Scientist: What is the target, and where does the antibody sit on it?

Colleague: It is a very-short-patch-repair endonuclease from Armatimonas, possibly just one domain. The site spans helices and loops, mixing acidic and hydrophobic side chains. All structures and outcomes here are computed, with none measured in an assay.

Scientist: The target sequence is MRDVARRLRHEATDAERVLWELLRGRRCFGYRFLRQRALGVYVVDFYCPALHLAVEVDGGVHEQEGVWQRDAHREAWLLERGVTVVHLTNEEVFAGESEALYRQLLLAVGKYV

The starting Fv is VH: QVQLQESGAELVRPGASVKLSCKASGYNFTYGNMNWVKQRPGQGLEWIGNIRPYNDKTNYNQKFKDKATLTVDKSSNTAYIQLSSPTSEDSAVYYCTRTHLDNRYWGQGTTLTVSA VL: DIQLTQSPALMSASPGEKVTMTCSASSSVFSMYWYQQKPRSSPKPWIYLTSNLQSGVPARFSGSGSGTSYSLTISSMEAEDAATYYCQQKSSSPYTFGGGTKLELK

Predicted complex (target, then binder):
């Protein structure tokens, strides 16, 4: 059980690196993303100021145990301030193609290219 | 260095099932997906489908859903396409192609000939 | 299924000429992908996400377009550019290809 949790945390770290390679350098249609952005008391994995868009890679395990819900207060707080949050699974990041990931992000904020 | 090595040319009789292989190296096999593409002589390209080695999830072109079966063997980093009940219409070059992020690699192609 | 129509099917160009070929989609797509294929070779990825050149592709190539209309342009034709070019969409399964444009050296 502990070994499963450790593997999932390692995968989440790798998924964050992969996702950063997709987002850095304005690769998502020229939009600038920032890593580990503080928004109030919360820190988001990736944030695009121009889109008011946060992107998070869900590691998964601790959300099932000891966490009775996915941080609903955090999501509501961010939404009240006009921030859209997109959650990606490790599988979506590792198996994803850049177009599919970019399309998901842009659709979430009502943009098309 | 990423490499996709496809199996050698095949000559089969109509109706005899055939399985073509694509051995991958130089990357984590569970990242990305493996696509198969058909090209008949002197003709264009047809996308057959893909498979995600991460979870074996497949996505088929409906035209090929009853013809092709895509599988992977993660222990040998090999992708397979099995063609059922081949006919002369299945004579073509079959490419495996790997997509992960913006990296796109193609195998050298396997020529399948279905004898009359 | 989204059909991709490439025009022209066959064209030729002298060294130094500007070349433009088109790929028209039957319905809107998010972006377009281009491949170069020479005889007895597998297709080579050439342009991705409409306008990005794959590594090793000469800077004389460019891609553009949106919606249903996309193009590949060579600013100044060179002999090595003679090939068949295919477009592909990945917006809607099945991920269809165009019929190809064969570019010959005049």

Numbering runs sequentially along each chain, with HC for the antibody's heavy chain and LC for its light chain. What does LC Leu49→Ile in CDR-L2 do?

Colleague: It is predicted to diminish binding greatly. Leucine packs against target Glu99 and Tyr102, while isoleucine reaches only Tyr102, and LC Phe30 loses its own contact with that ring. Side-chain shape seems to matter here.

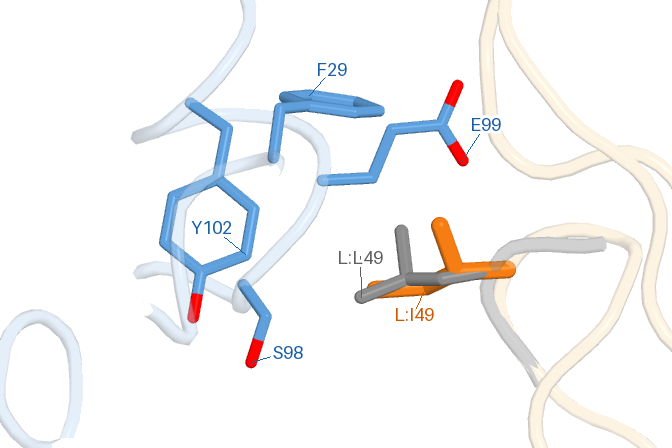
LC Leu49→Ile near target Glu99 and Tyr102, with the old side chain gray, the new one orange and target residues blue. Throughout, dashed lines are the polar contacts of just the one model drawn; some don't hold up in repeat predictions, and the text doesn't count them.

Scientist: How about HC Tyr31→Lys in CDR-H1 with LC Ser91→Val in CDR-L3?

Colleague: The calculation strongly disfavors the pair and finds no reliable pose. The tyrosine normally rests on target Phe94, and the serine hydrogen-bonds to target Glu99. Losing either the ring or the hydroxyl could be responsible.

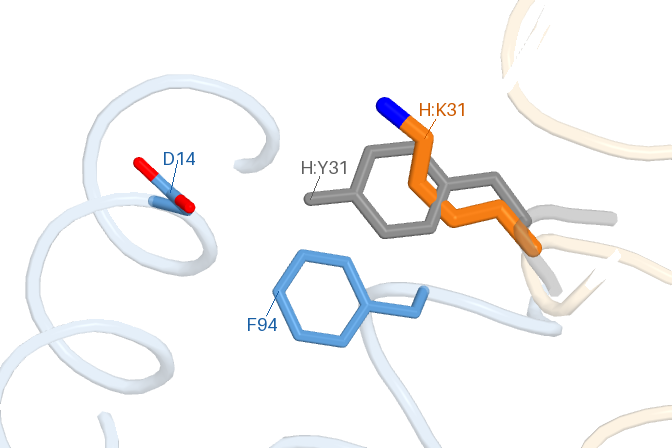
HC Tyr31→Lys near target Asp14 and Phe94, with the mutant laid onto the earlier pose.

Scientist: And HC Asp102→Leu in CDR-H3 with LC Phe30→Lys in CDR-L1?

Colleague: Predicted affinity decreases sharply, and the binding mode is uncertain. The mutant gives up aspartate's hydrogen bond to target Ser98 and a ring lying against target Phe29, Glu99, Tyr102, Arg103 and Leu106. Lysine probably suits that largely hydrophobic patch poorly, though the mutations aren't separated.

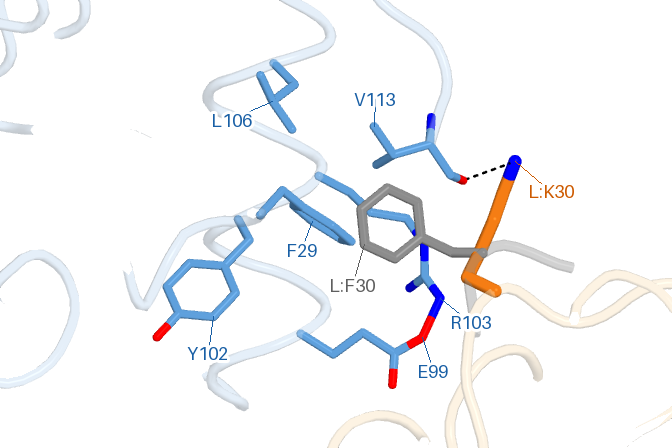
LC Phe30→Lys among target Phe29, Tyr102, Arg103 and Leu106.

Scientist: What about LC Lys90→Arg in CDR-L3?

Colleague: It is computed to be favorable, giving the best design so far. Arginine keeps the salt bridge to target Glu97 and adds packing against it, plausibly through its broader charged group. HC Arg104 also pairs with Glu97, and HC Leu101 gains a backbone hydrogen bond to target Ser98.

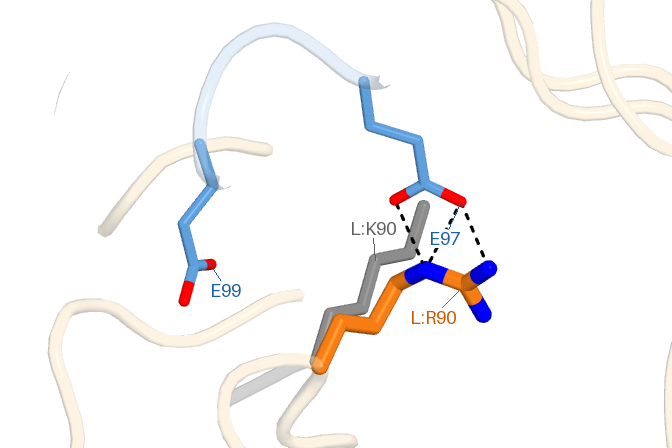
LC Lys90→Arg near target Glu97 and Glu99.

Scientist: On that background, what does LC Ser31→Tyr in CDR-L1 do?

Colleague: It is strongly disfavored by the calculation. Tyrosine trades serine's hydrogen bond to target Glu99 for bonds to the backbone of target Arg27 and Phe29, plus packing on Phe29, Glu99 and Tyr102. But HC Thr99 leaves target Glu97, and HC Leu101 loses its backbone bonds to target Gly96 and Ser98. The bulky ring may push CDR-H3 out of place.

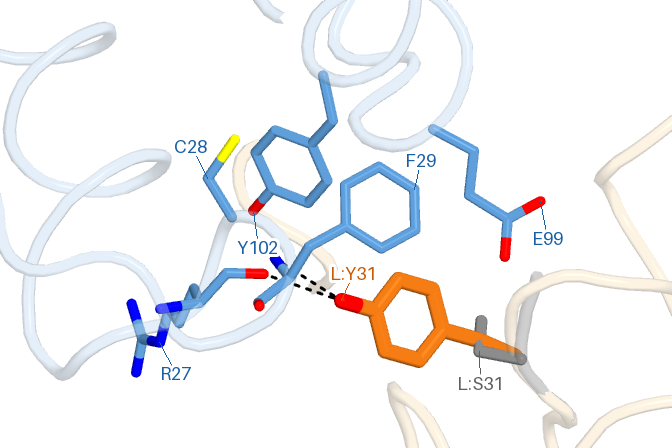
LC Ser31→Tyr near target Arg27, Phe29 and Glu99, with the old binder laid onto the new pose.

Scientist: And HC Asp102→Glu?

Colleague: Predicted affinity is essentially unchanged, so aspartate stays. Glutamate gives up the hydrogen bond to target Ser98 and only grazes that residue, Leu22 and Arg27, while HC Arg104 loses its salt bridge. The contacts don't explain why this costs so little.

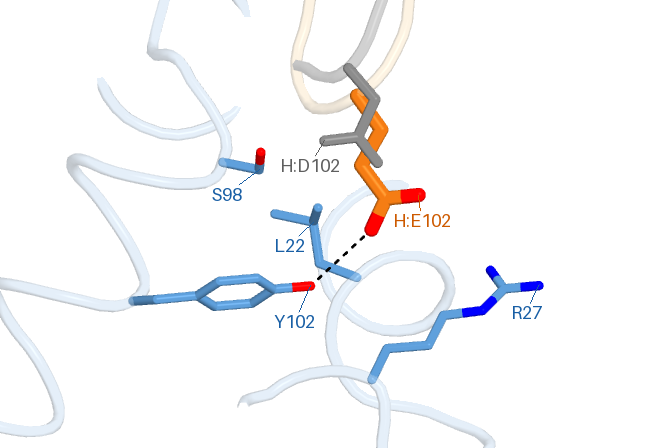
HC Asp102→Glu near target Leu22, Arg27 and Ser98.

Scientist: What happens with HC Arg52→His in CDR-H2 and HC His100→Phe in CDR-H3?

Colleague: Together they are predicted to boost binding, and both carry forward. His52 trades arginine's salt bridge with target Glu91 for hydrogen bonds to the backbone of Glu91 and Ala95, packing on both and on Phe94. Phe100 settles against target Val18, Phe94, Ala95 and Gly96, a nonpolar surface the old histidine hardly reached. HC Tyr31 gains a hydrogen bond to target Asp14, although HC Asn33 and Thr99 lose contacts. A closer fit around Phe94 may explain the gain, but neither mutation can be credited alone.

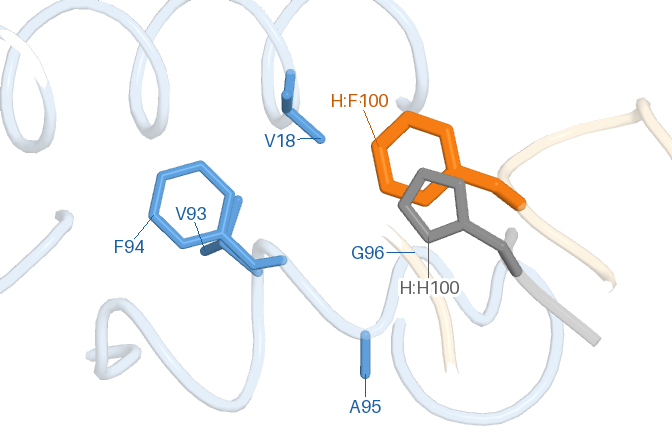
HC His100→Phe against target Val18, Phe94, Ala95 and Gly96.

Scientist: How about HC Thr30→Leu in CDR-H1, with LC Ser31→Lys and LC Leu49→Tyr?

Colleague: That mutant is computed to be highly unfavorable. HC Leu30 loses threonine's faint contact with target Phe94. LC Lys31 only brushes target Glu99 despite their opposite charges, and LC Tyr49 exchanges leucine's packing for a hydrogen bond to target Ser98. LC Phe30 also slips off target Arg103, Leu106 and Tyr112. New hydrogen bonds elsewhere apparently cannot compensate.

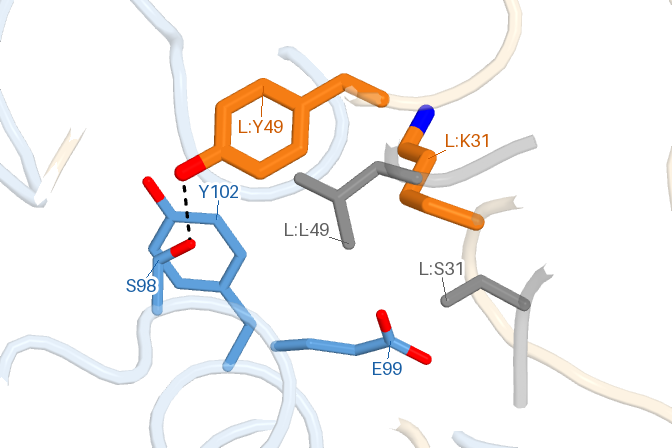
LC Leu49→Tyr and LC Ser31→Lys near target Ser98, Glu99 and Tyr102.

Scientist: And HC Gly32→Gln in CDR-H1 with HC Phe100→Leu?

Colleague: Predicted affinity decreases steeply, with no dependable pose. Glycine's backbone hydrogen-bonds to that of target Phe94, an approach a side chain might obstruct. Leucine may also cover the Val18 and Phe94 surface less fully than phenylalanine.

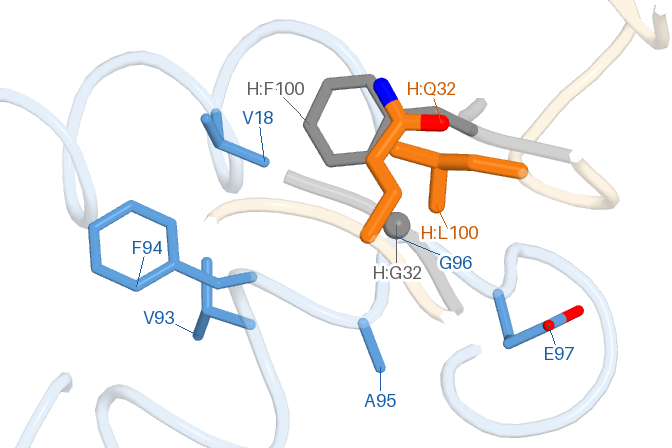
HC Phe100→Leu and HC Gly32→Gln near target Val18 and Phe94, with the mutant laid onto the earlier pose.

Scientist: What about HC Thr99→Arg in CDR-H3 with LC Phe30→Trp?

Colleague: The pair is predicted to diminish binding severely, and the complex cannot be modelled with confidence. Threonine sits lightly against target Ala95 and Glu97, while phenylalanine lies snugly in its patch. Both replacements are larger, so crowding is one possible cause.

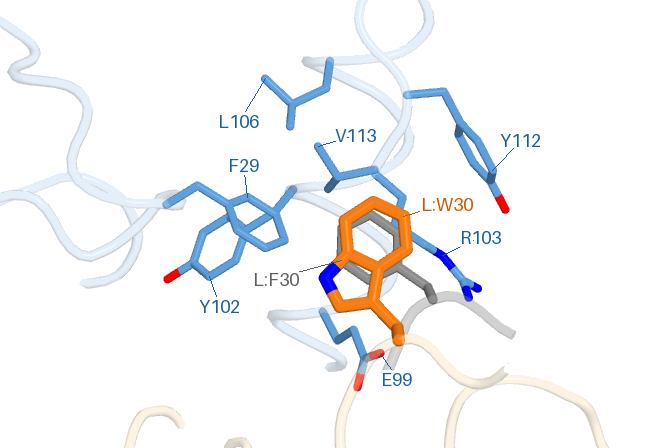
LC Phe30→Trp among target Phe29, Tyr102, Leu106 and Tyr112.

Scientist: And HC Tyr31→Phe, HC Phe100→Val and LC Phe30→Ala together?

Colleague: The calculation disfavors them heavily and settles on no trustworthy pose. They remove the hydroxyl that bonds to target Asp14 and shrink the side chains covering both hydrophobic patches. Their separate costs are unknown.

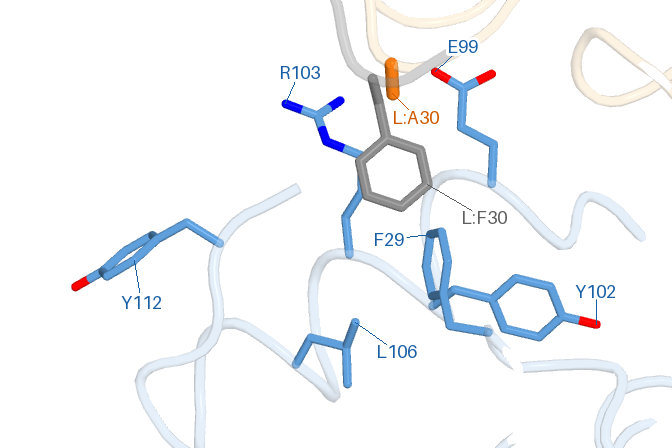
LC Phe30→Ala near target Phe29, Tyr102, Leu106 and Tyr112.

Scientist: What does HC Thr30→Pro do with LC Val29→Ile in CDR-L1?

Colleague: Predicted affinity decreases. Proline loses threonine's marginal contact with target Phe94, and LC position 29 stays off the target either way. HC Asn33 gains a hydrogen bond to target Glu97, but HC Phe100 comes away from target Ala95. The effect may be indirect, through loop shape.

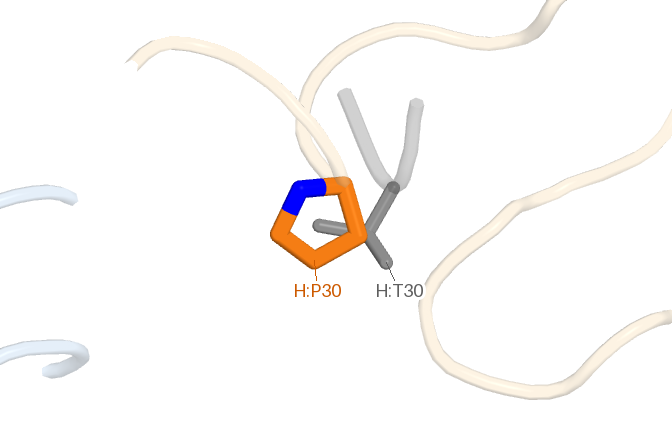
HC Thr30→Pro, with no target residue close enough to be drawn.

Scientist: How about HC Asn33→Lys in CDR-H1, HC Arg104→Asp in CDR-H3 and LC Arg90→Lys?

Colleague: This mutant is favored by the calculation and becomes the best design so far. HC Lys33 packs on target Glu97 and forms a salt bridge, where asparagine made only glancing contact. LC position 90 gives up its own bridge to Glu97, and HC position 104 has no lasting target contact before or after. HC Asp102 gains a salt bridge to target Arg27, with new backbone hydrogen bonds from HC Leu101 to Arg27 and LC Ser91 to target Glu99. Handing Glu97 to the heavy chain may let the loops seat better, though no mutation is isolated.

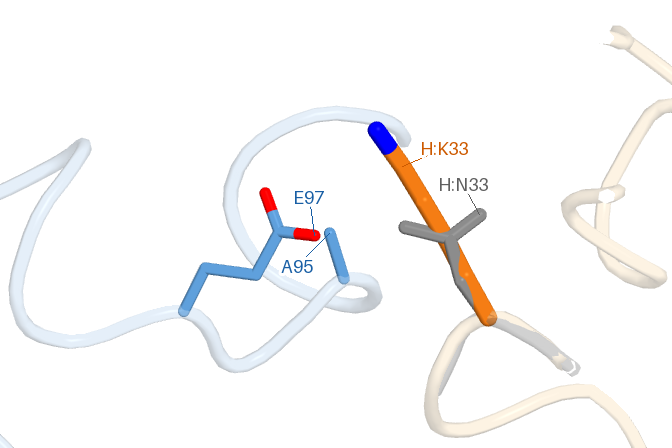
HC Asn33→Lys near target Ala95 and Glu97.

Scientist: And HC Lys33→Asn, HC Tyr54→Ser in CDR-H2 and LC Phe30→Met?

Colleague: They are computed to be unfavorable. Asn33 offers target Glu97 a hydrogen bond in place of the salt bridge. Ser54 loses tyrosine's bond to target Glu11 and its packing on Asn90, Glu91 and Phe94, and neighboring HC His52 and Asn55 lose contacts too. Met30 keeps most of its patch but misses target Leu106. Any of these losses could contribute.

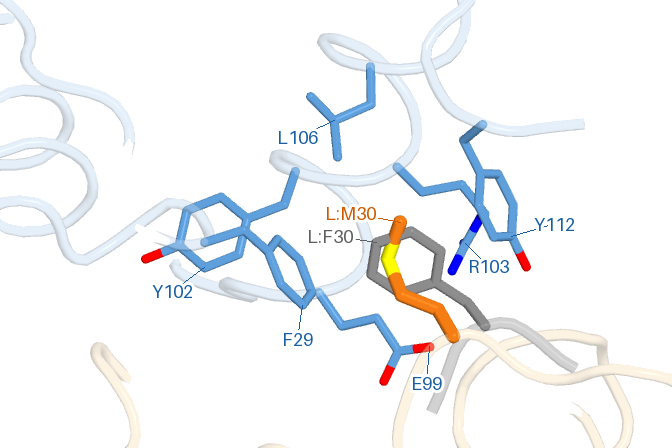
LC Phe30→Met among target Phe29, Tyr102, Leu106 and Tyr112.

Scientist: What about LC Leu49→Asp?

Colleague: It is predicted to diminish binding. Leucine's packing on target Glu99 and Tyr102 disappears, and aspartate holds no stable contact. A short acidic side chain probably cannot fill that space and may be repelled by Glu99.

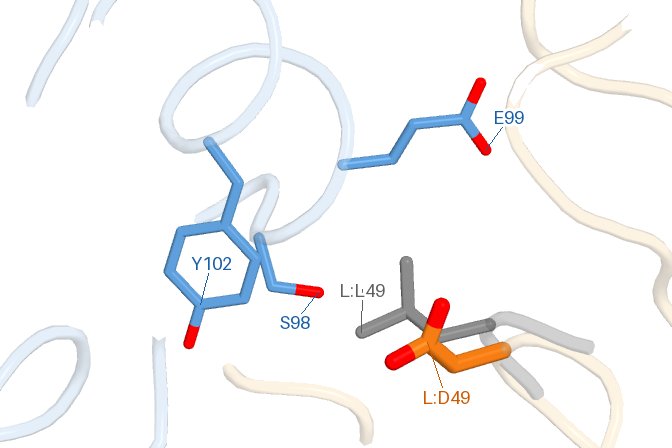
LC Leu49→Asp near target Ser98, Glu99 and Tyr102.

Scientist: Which design is best overall?

Colleague: The one carrying HC Asn33→Lys, Arg52→His, His100→Phe and Arg104→Asp, with the light chain back at its starting sequence. Its predicted affinity is far above the start's, and its interface is modelled with confidence.

Its sequence is VH: QVQLQESGAELVRPGASVKLSCKASGYNFTYGKMNWVKQRPGQGLEWIGNIHPYNDKTNYNQKFKDKATLTVDKSSNTAYIQLSSPTSEDSAVYYCTRTFLDNDYWGQGTTLTVSA VL: DIQLTQSPALMSASPGEKVTMTCSASSSVFSMYWYQQKPRSSPKPWIYLTSNLQSGVPARFSGSGSGTSYSLTISSMEAEDAATYYCQQKSSSPYTFGGGTKLELK

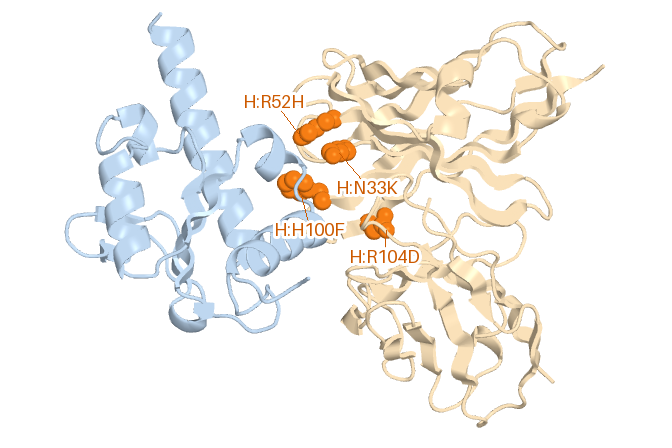
The whole final complex, with the target pale blue, the binder pale orange and side chains that differ from the start as orange spheres.

Scientist: So what does this target want from a binder?

Colleague: The predictions favor aromatic cover on two patches: HC Tyr31, Tyr54 and Phe100 with His52 around target Phe94, and LC Phe30 around target Phe29, Tyr102 and Leu106. Target Glu97 suits a positive partner, here HC Lys33, while target Arg27 pairs with HC Asp102. Target Glu99 takes hydroxyls from LC Ser31, Tyr33 and Ser91, with LC Leu49 packed alongside.

They argue against replacing LC Leu49 or putting bulk at LC position 31. Less certainly, since those mutations come in groups, they disfavor enlarging HC Gly32 or Thr99 and exchanging the aromatic anchors.